# Side-chain changes in a nanobody modelled against a YlxR domain-containing protein

A leucine near the end of an acid-rich helix marked the site on the target, a YlxR domain-containing protein from Eubacteriales. All structures and binding effects described here were predicted by computation, not measured.

Target sequence: MRSCIGCGAKKPKKELIRIVREPDGSIHPDASGRSNGRGAYLCRDIACLQRCRKTNGLNRAFREQVTSSVYAALEKEFTELNDGPCESD

Starting nanobody (VHH): QVQLVESGGGSVQAGGSLRLSCAASGVTGKIYKMGWFRQAPGKQREFVAAIYSASGTTYYADSVKGRFTITRDNAKNTMYLQMDSLKPEDTAVYYCNADIVKRPFETREYWGQGTQVTVSS

The predicted pose of the binder on its target:
């Protein structure tokens, strides 16, 4: 169980998406869970990312300034993951 | 079928450069992330670099930072790895890797067959 940094809801990790900060400073979604950086969790709902952006949630979680361009990149990656197709042969 | 085909491998002297390519075909979903791994004889496969398709965000293993650059051409579903200042320790089979979205927030991992890079001193 992890808490969403956007809305505060506690959910199993499978219902959340991890946002990771790598040692090189990059910040990105970690859909595979293979990244070793510091992580924060969001619901799989863009509204939670937007709420997180408005409240500087990643800034607090990573203890650094997270720029508007980083949040915009995360929104693009979030949308990419959400637009997944139905599985096919 | 999803296929990842590596190219650009070969032999080079230490200090030299190579550029690897990975072309993806047969993709029915969206490629979420592409990357490179490498495996030297007798060692475990290790992460080298990755790039996210939508944002263009990149990250690198510490051992290659500042020397390797990953880029992507979305129009061609092709990823590149520019390898500069090559060292004998970079000798390995380099594998292309992709995470493709199969359902919302679920990805599947695919691998290429590998391309040999040899760096001689």
């Amino acid at each position: 169980m992890r808490s969403c940094i956007g809305c505060g809801a506690k959910k199993p990790k499978k219902e959340l998406i991890r946002i990771v900060r790598e040692p090189d400073g990059s910040i990105h979604p970690d859909a595979s869970g293979r990244s070793n950086g510091r992580g924060a969790y969001l619901c799989r709902d863009i509204a939670c990312l937007q709420r997180c952006r408005k409240t500087n949630g990643l800034n607090r979680a990573f203890r650094e300034q997270v720029t508007s361009s980083v949040y915009a990149a995360l929104e693009k990656e979030f949308t990419e993951l959400n637009d997944g197709p139905c599985e096919s042969d | 079928q999803v296929q990842l085909v590596e190219s650009g491998g070969g032999s080079v002297q230490a200090g030299g450069s190579l550029r690897l390519s990975c072309a993806a075909s047969g993709v029915t979903g969206k490629i979420y992330k592409m990357g490179w791994f490498r495996q030297a004889p007798g060692k475990q496969r290790e992460f080298v670099a990755a790039i996210y398709s939508a944002s263009g965000t990149t990250y690198y293993a510490d051992s290659v930072k500042g020397r390797f650059t990953i880029t992507r051409d979305n129009a061609k579903n092709t990823m590149y790895l520019q390898m500069d200042s090559l060292k004998p320790e970079d000798t390995a089979v380099y594998y292309c890797n992709a995470d493709i979205v199969k359902r919302p927030f679920e990805t599947r991992e695919y691998w290429g067959q590998g391309t040999q890079v040899t760096v001689s001193s």

Residues were numbered sequentially along each chain, without an antibody scheme. That leucine, target Leu81, initially lay against binder Tyr32 in CDR1 and Phe105 in CDR3, while CDR2 met the helix and the strand carrying target His28. Each variant was made from, and compared with, the best design so far, called the template. All changes were in the binder.

## Ile31 to Lys and Phe105 to Thr

Changing Ile31 to Lys and Phe105 to Thr sharply reduced predicted binding and left no reliable pose. Ile31 in CDR1 had only grazed target Glu80, whereas Phe105 had packed against target Ile17, Arg44, Phe78, Leu81 and Asn82. Threonine was probably too small for this largely hydrophobic patch, although the pairing obscured each change's share.

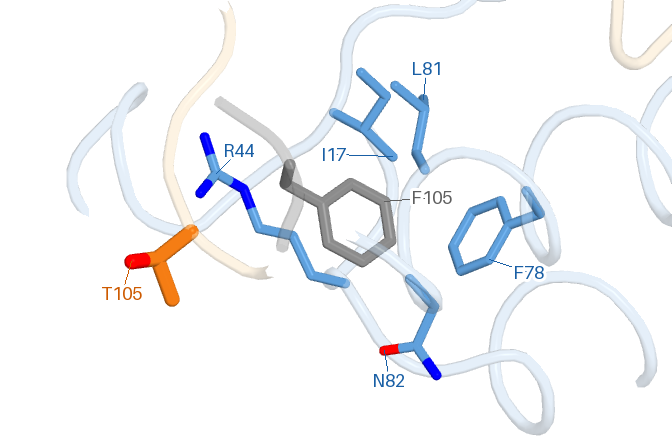
Phe105 to Thr, overlaid on the template pose, with the old side chain gray, the new one orange and target Ile17, Arg44, Phe78, Leu81 and Asn82 blue. In every panel, a dashed line is a polar contact in that particular model; a bond that most other predictions lack is treated as absent in the text.

## Ile31 to Phe and Val101 to Tyr

With Ile31 changed to Phe and Val101 to Tyr, predicted affinity fell steeply. Val101 in CDR3 had rested on target Gly84, just beyond the helix. Both replacements added bulk, but the variant could not be placed confidently, and the cause remained unclear.

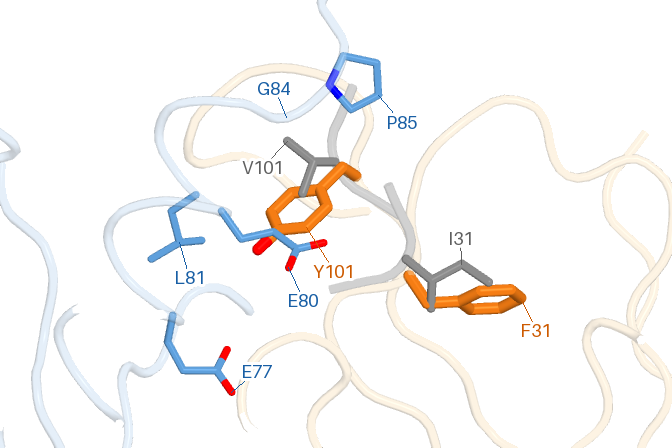
Ile31 to Phe and Val101 to Tyr, with target Glu77, Glu80, Leu81, Gly84 and Pro85.

## Asp99 to Gln

Changing Asp99 to Gln in CDR3 left predicted binding essentially unchanged. The aspartate's salt bridge with target Arg34 gave way to a glancing contact with target Ser32, and binder Tyr59 gained packing on target Asp24. The bridge apparently contributed little, and the template was retained.

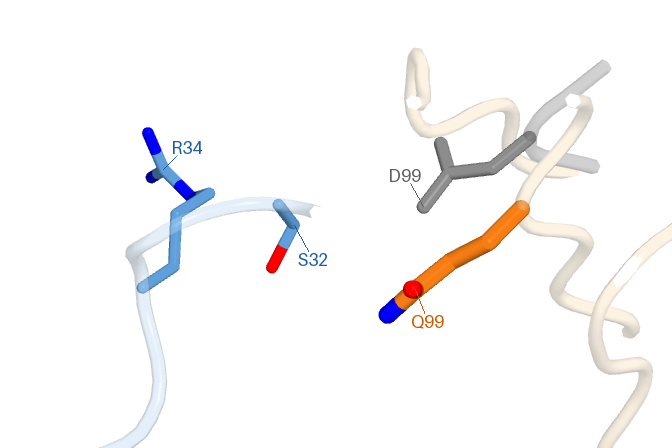
Asp99 to Gln, with target Ser32 and Arg34.

## Asp99 to Lys

Predicted affinity also held steady when Asp99 was changed to Lys. This put a positive charge near target Arg34; binder Tyr52 lost its hydrogen bond to target His28, and Tyr59 again reached target Asp24. Tolerance of a reversed charge suggested that position 99 mattered little.

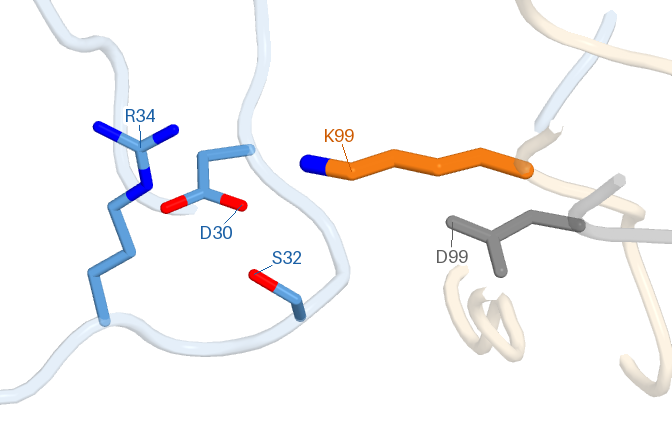
Asp99 to Lys, with target Asp30, Ser32 and Arg34.

## Ser55 to Thr and Phe105 to Gly

Ser55 to Thr, combined with Phe105 to Gly, reduced predicted binding and gave no dependable pose. Ser55 in CDR2 had packed on target Ala73 and Glu77 and hydrogen-bonded to the latter. Threonine preserved a hydroxyl, whereas glycine removed the whole ring, making position 105 the likelier cause.

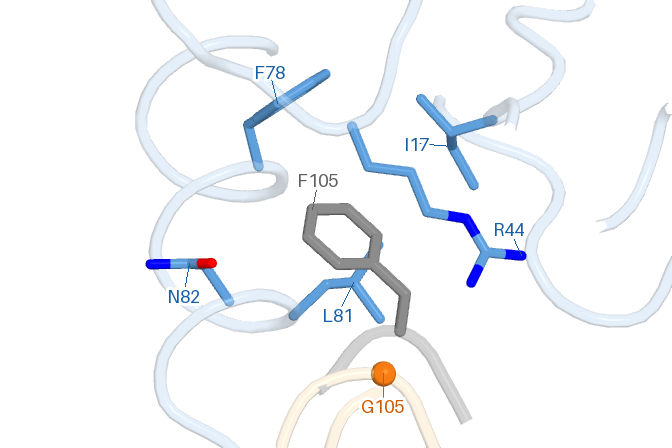
Phe105 to Gly, overlaid on the template pose, with target Ile17, Arg44, Phe78, Leu81 and Asn82.

## Ala54 to Arg and Lys102 to Trp

Predicted affinity fell when Ala54 was changed to Arg and Lys102 to Trp. Ala54 in CDR2 had sat against target Lys76 and Glu80, while Lys102 in CDR3 had brushed target Pro85 and Glu87. Arginine may have crowded the helix, but the pose was uncertain and neither change was tested alone.

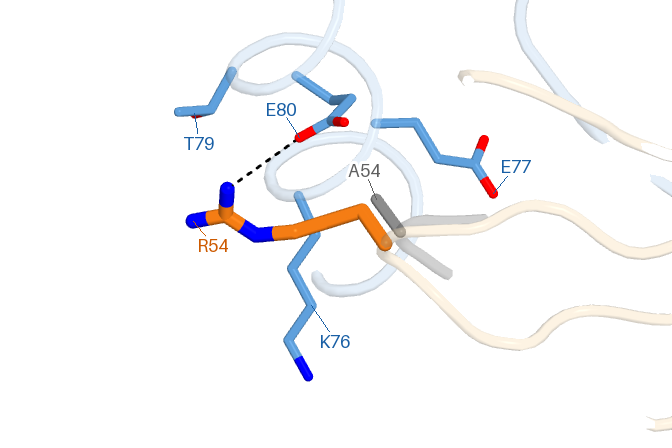
Ala54 to Arg, with target Lys76, Glu77, Thr79 and Glu80.

## Lys33 to Trp

Changing Lys33 to Trp in CDR1 greatly reduced predicted binding. The lysine had lain near the like charge of target Arg34, yet replacing it left no credible pose. That contact did not explain the loss; the rigid indole may simply have lacked room.

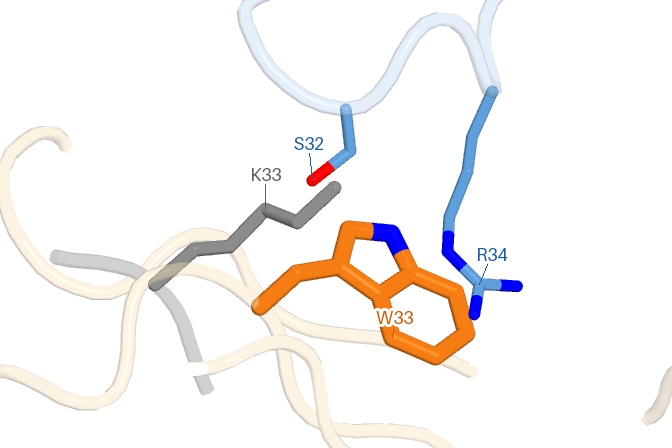
Lys33 to Trp, with target Ser32 and Arg34.

## Phe105 to Thr

On its own, Phe105 to Thr caused a large fall in predicted affinity, again without a reliable pose. This change was therefore sufficient to disrupt the modelled complex. The ring had covered target Ile17, Phe78 and Leu81 beside a backbone hydrogen bond to Leu81, and probably anchored CDR3.

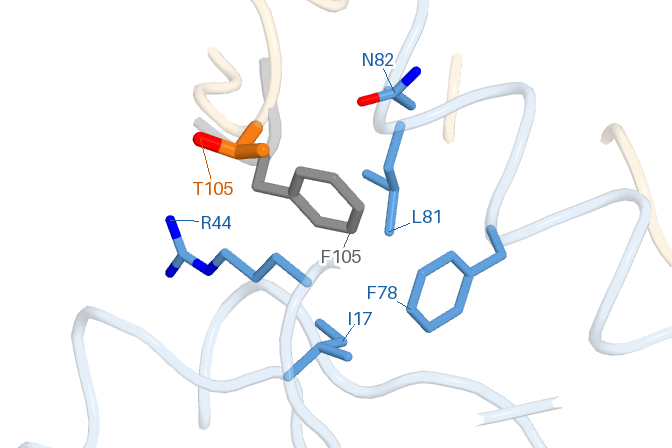
Phe105 to Thr alone, overlaid on the template pose, with target Ile17, Arg44, Phe78, Leu81 and Asn82.

## Thr28 to Asn

Thr28 to Asn in CDR1 made no appreciable difference to predicted binding and was not kept. Threonine had made no persistent target contact, and asparagine only skimmed target Pro85, consistent with a peripheral position.

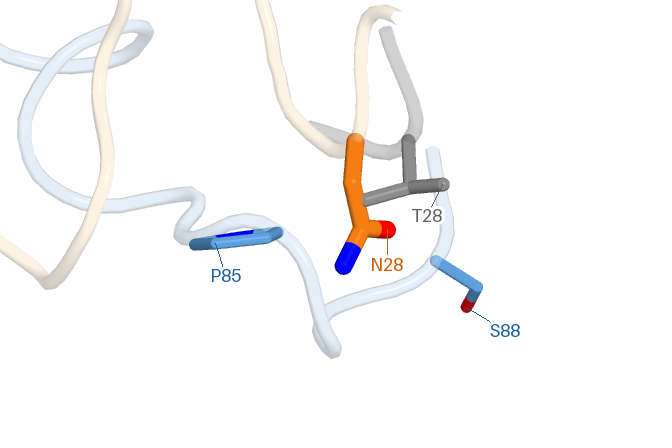
Thr28 to Asn, with target Pro85 and Ser88.

## Pro104 to Tyr

Changing Pro104 to Tyr in CDR3 reduced predicted binding. Packing on target Gly84 was exchanged for packing on Asn82 and a backbone hydrogen bond to Arg44, which also gained a salt bridge with binder Glu106. These gains did not explain the decline; proline may have helped by stiffening the loop beside Phe105.

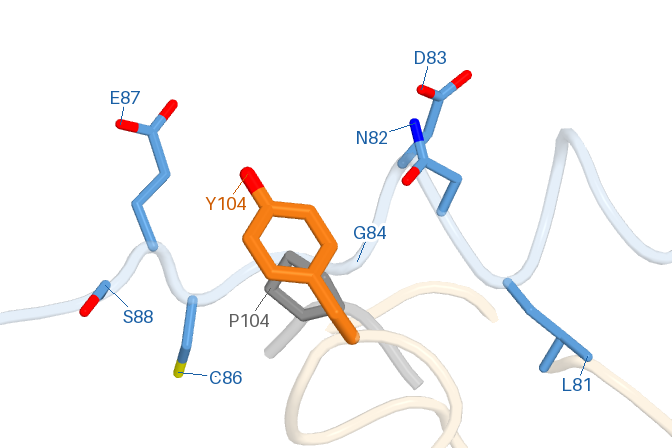
Pro104 to Tyr, with target Leu81, Asn82, Asp83, Gly84, Cys86, Glu87 and Ser88.

## Val101 to Lys

Predicted affinity rose with Val101 to Lys, and this variant became the template. Where valine had packed only on target Gly84, lysine hydrogen-bonded to the backbone of target Glu80, Leu81, Asn82 and Gly84, packed on Leu81 and Cys86, and paired its backbone with Glu87. Binder Lys30 also gained a backbone bond to target Pro85. A helix's C-terminal end exposes carbonyl oxygens, and the new ammonium group probably capped them.

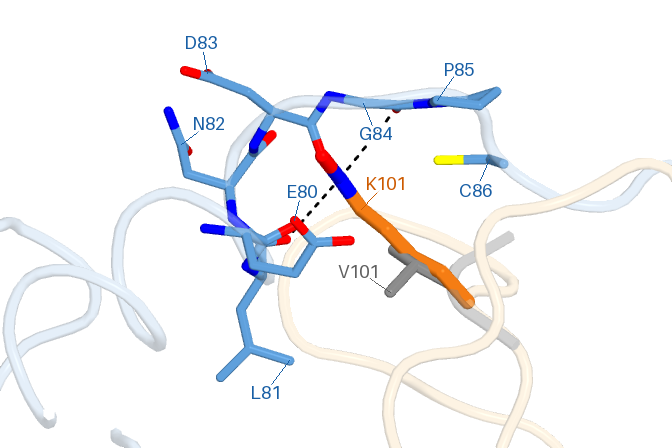
Val101 to Lys, with target residues Glu80 through Cys86.

## Gly29 to Arg and Tyr59 to Trp

Gly29 to Arg together with Tyr59 to Trp reduced predicted binding. Tryptophan kept the tyrosine's CDR2 packing on target Glu22 and His28. In CDR1, arginine turned a faint contact with target Glu87 into a salt bridge, but neighboring Lys30 lost its hold on target Glu80 and Pro85 while bridging to Asp83. That rearrangement may have outweighed the new charge pairs.

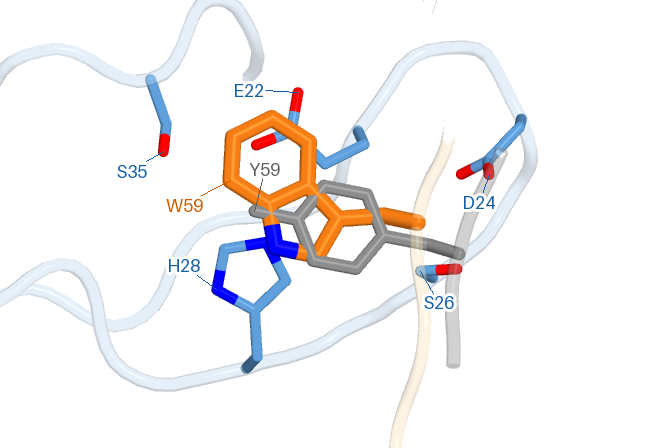
Tyr59 to Trp, with target Glu22, Asp24, Ser26, His28 and Ser35.

## Phe105 to Tyr

Predicted affinity fell when Phe105 was changed to Tyr. The ring kept its partners and the residue added a backbone hydrogen bond to target Arg44. Binder Lys30 gained a salt bridge with target Glu80, while Ser55 lost a backbone bond to target Glu77. The contacts offered no clear explanation, though a hydroxyl may have been costly to bury in this patch.

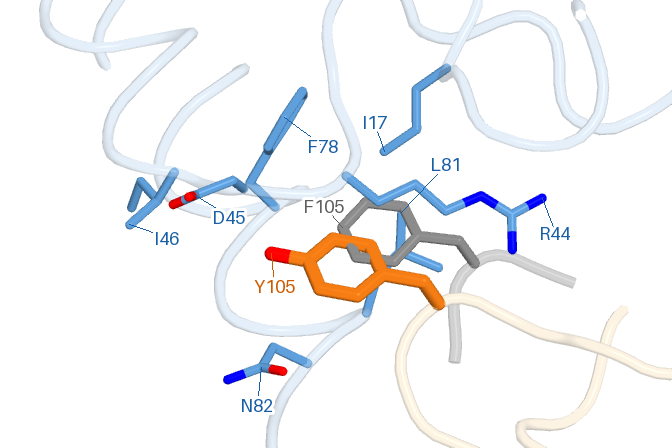
Phe105 to Tyr, with target Ile17, Arg44, Asp45, Ile46, Phe78, Leu81 and Asn82.

## Thr28 to Phe

Changing Thr28 to Phe improved predicted binding and was carried forward. Threonine had only skirted the target's tail, from Pro85 to Ser88. Now the backbones of Phe28 and Gly29 hydrogen-bonded to target Glu87, binder Val2 packed on it, and binder Glu106 bridged to target Arg44, although Lys30, Tyr52 and Ser55 each lost a contact. The ring itself made no steady target contact, so its benefit was probably indirect.

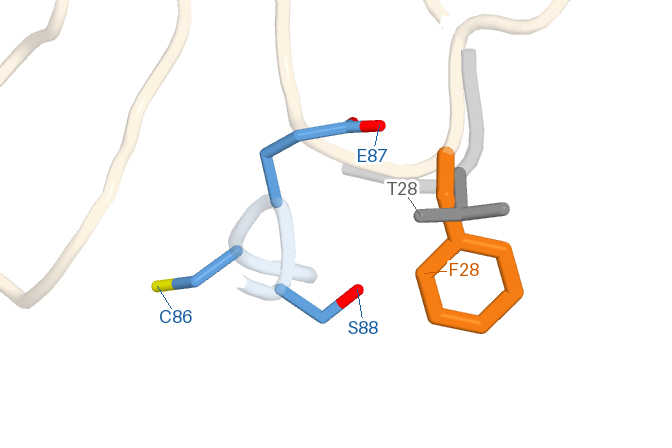
Thr28 to Phe, with target Cys86, Glu87 and Ser88.

## Tyr59 to Trp and Lys101 to Glu

The combination of Tyr59 to Trp and Lys101 to Glu severely reduced predicted binding, leaving no trustworthy pose. Tyr59 had packed on target Ser26, and Lys101 had capped the helix. Glutamate could not donate hydrogen bonds to those carbonyls and brought negative charge to an acidic region, making it the more plausible cause.

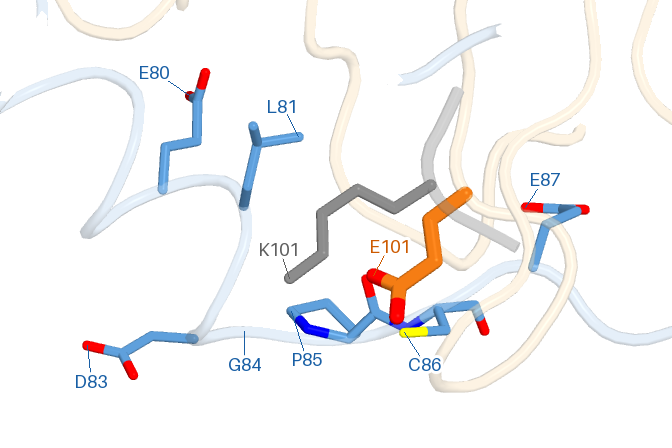
Lys101 to Glu, overlaid on the template pose, with target Glu80, Leu81, Asp83, Gly84, Pro85, Cys86 and Glu87.

## Tyr52 to Leu and Tyr59 to Trp

Predicted affinity rose with Tyr52 to Leu and Tyr59 to Trp, and both CDR2 changes entered the template. Leucine gave up the hydrogen bond to target His28 but still packed on His28 and Glu77. Position 59 shifted from target Ser26 to Glu22 and His28, hydrogen-bonding to Glu22, and binder Tyr60 gained a backbone bond to target Asp24. The smaller leucine may have let tryptophan settle against the strands, but neither change could be credited alone.

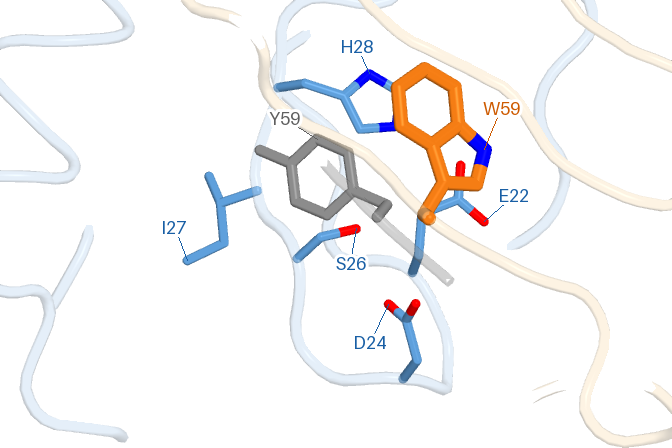
Tyr59 to Trp, with target Glu22, Asp24, Ser26, Ile27 and His28.

## Gly29 to Tyr and Lys101 to Tyr

Changing both Gly29 and Lys101 to Tyr left predicted binding about the same, so the template stood. Tyr101 packed on target Glu80, Leu81 and Gly84 without the lysine's hydrogen bonds, and Tyr29 traded a backbone bond to target Glu87 for packing on Pro85 and Cys86. This packing, with new hydrogen bonds from binder Tyr32 and Lys33, may have offset the lost cap. Tyrosine at 101 was thus tolerated here, unlike in its earlier pairing with Phe31.

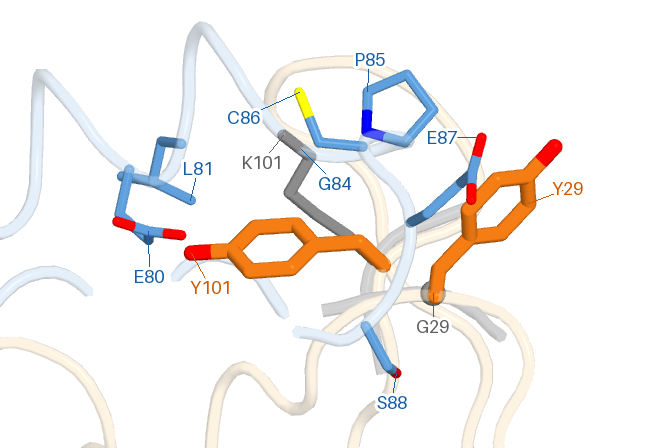
Gly29 to Tyr and Lys101 to Tyr, with target Glu80, Leu81, Gly84, Pro85, Cys86, Glu87 and Ser88.

## Phe28 to Thr and Tyr32 to His

Phe28 to Thr, made with Tyr32 to His, improved predicted binding, and both changes were kept. Restoring threonine removed the backbone bonds from positions 28 and 29 to target Glu87. Tyr32 had hydrogen-bonded to the backbone of target Pro29 and packed on Ala31 and Leu81; histidine stayed on Leu81 and bonded to Glu80 instead. Since Phe28 had earlier been favorable, histidine's fit to the acidic helix was the likelier source of the gain, though it was not isolated.

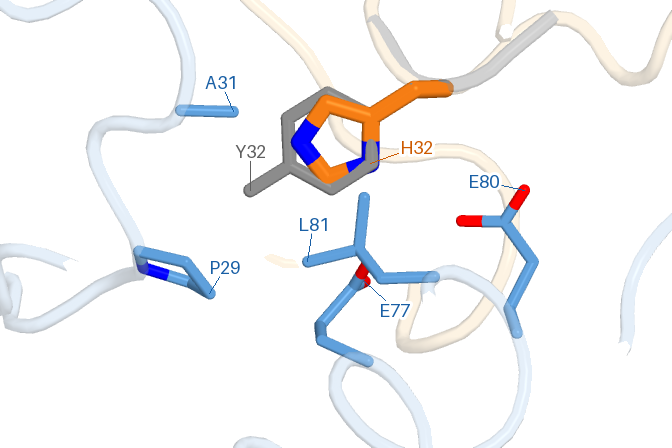
Tyr32 to His, with target Pro29, Ala31, Glu77, Glu80 and Leu81.

## The resulting design

This last variant was the best overall, with a confidently modelled interface and predicted binding far better than at the start. It carried four net changes: Tyr32 to His, Tyr52 to Leu, Tyr59 to Trp and Val101 to Lys.

Final sequence: QVQLVESGGGSVQAGGSLRLSCAASGVTGKIHKMGWFRQAPGKQREFVAAILSASGTTWYADSVKGRFTITRDNAKNTMYLQMDSLKPEDTAVYYCNADIKKRPFETREYWGQGTQVTVSS

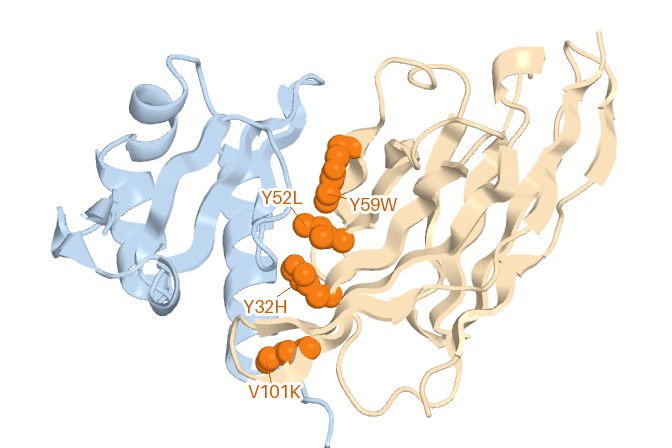
The final complex, with the target pale blue, the binder pale orange and side chains differing from the start as orange spheres.

## What the target favored

The predictions favored phenylalanine at binder position 105, covering target Ile17, Phe78 and Leu81, with proline before it. They favored lysine at 101 to cap the target helix, although tyrosine served comparably alongside Tyr29. Along the helix, the best design used His32 to bond to target Glu80 and kept small residues at 54 and 55. Leu52 and Trp59 were favored as a pair around target His28 and Glu22. Position 99 accepted an acidic, neutral or basic side chain.

The predictions argued against a small or hydroxyl-bearing residue at 105, tryptophan at 33 and tyrosine at 104. Paired changes also cast doubt on glutamate at 101, arginine at 29 or 54, and added bulk at 31 or 102. New salt bridges alone were a poor guide, since they appeared in several variants whose predicted affinity fell.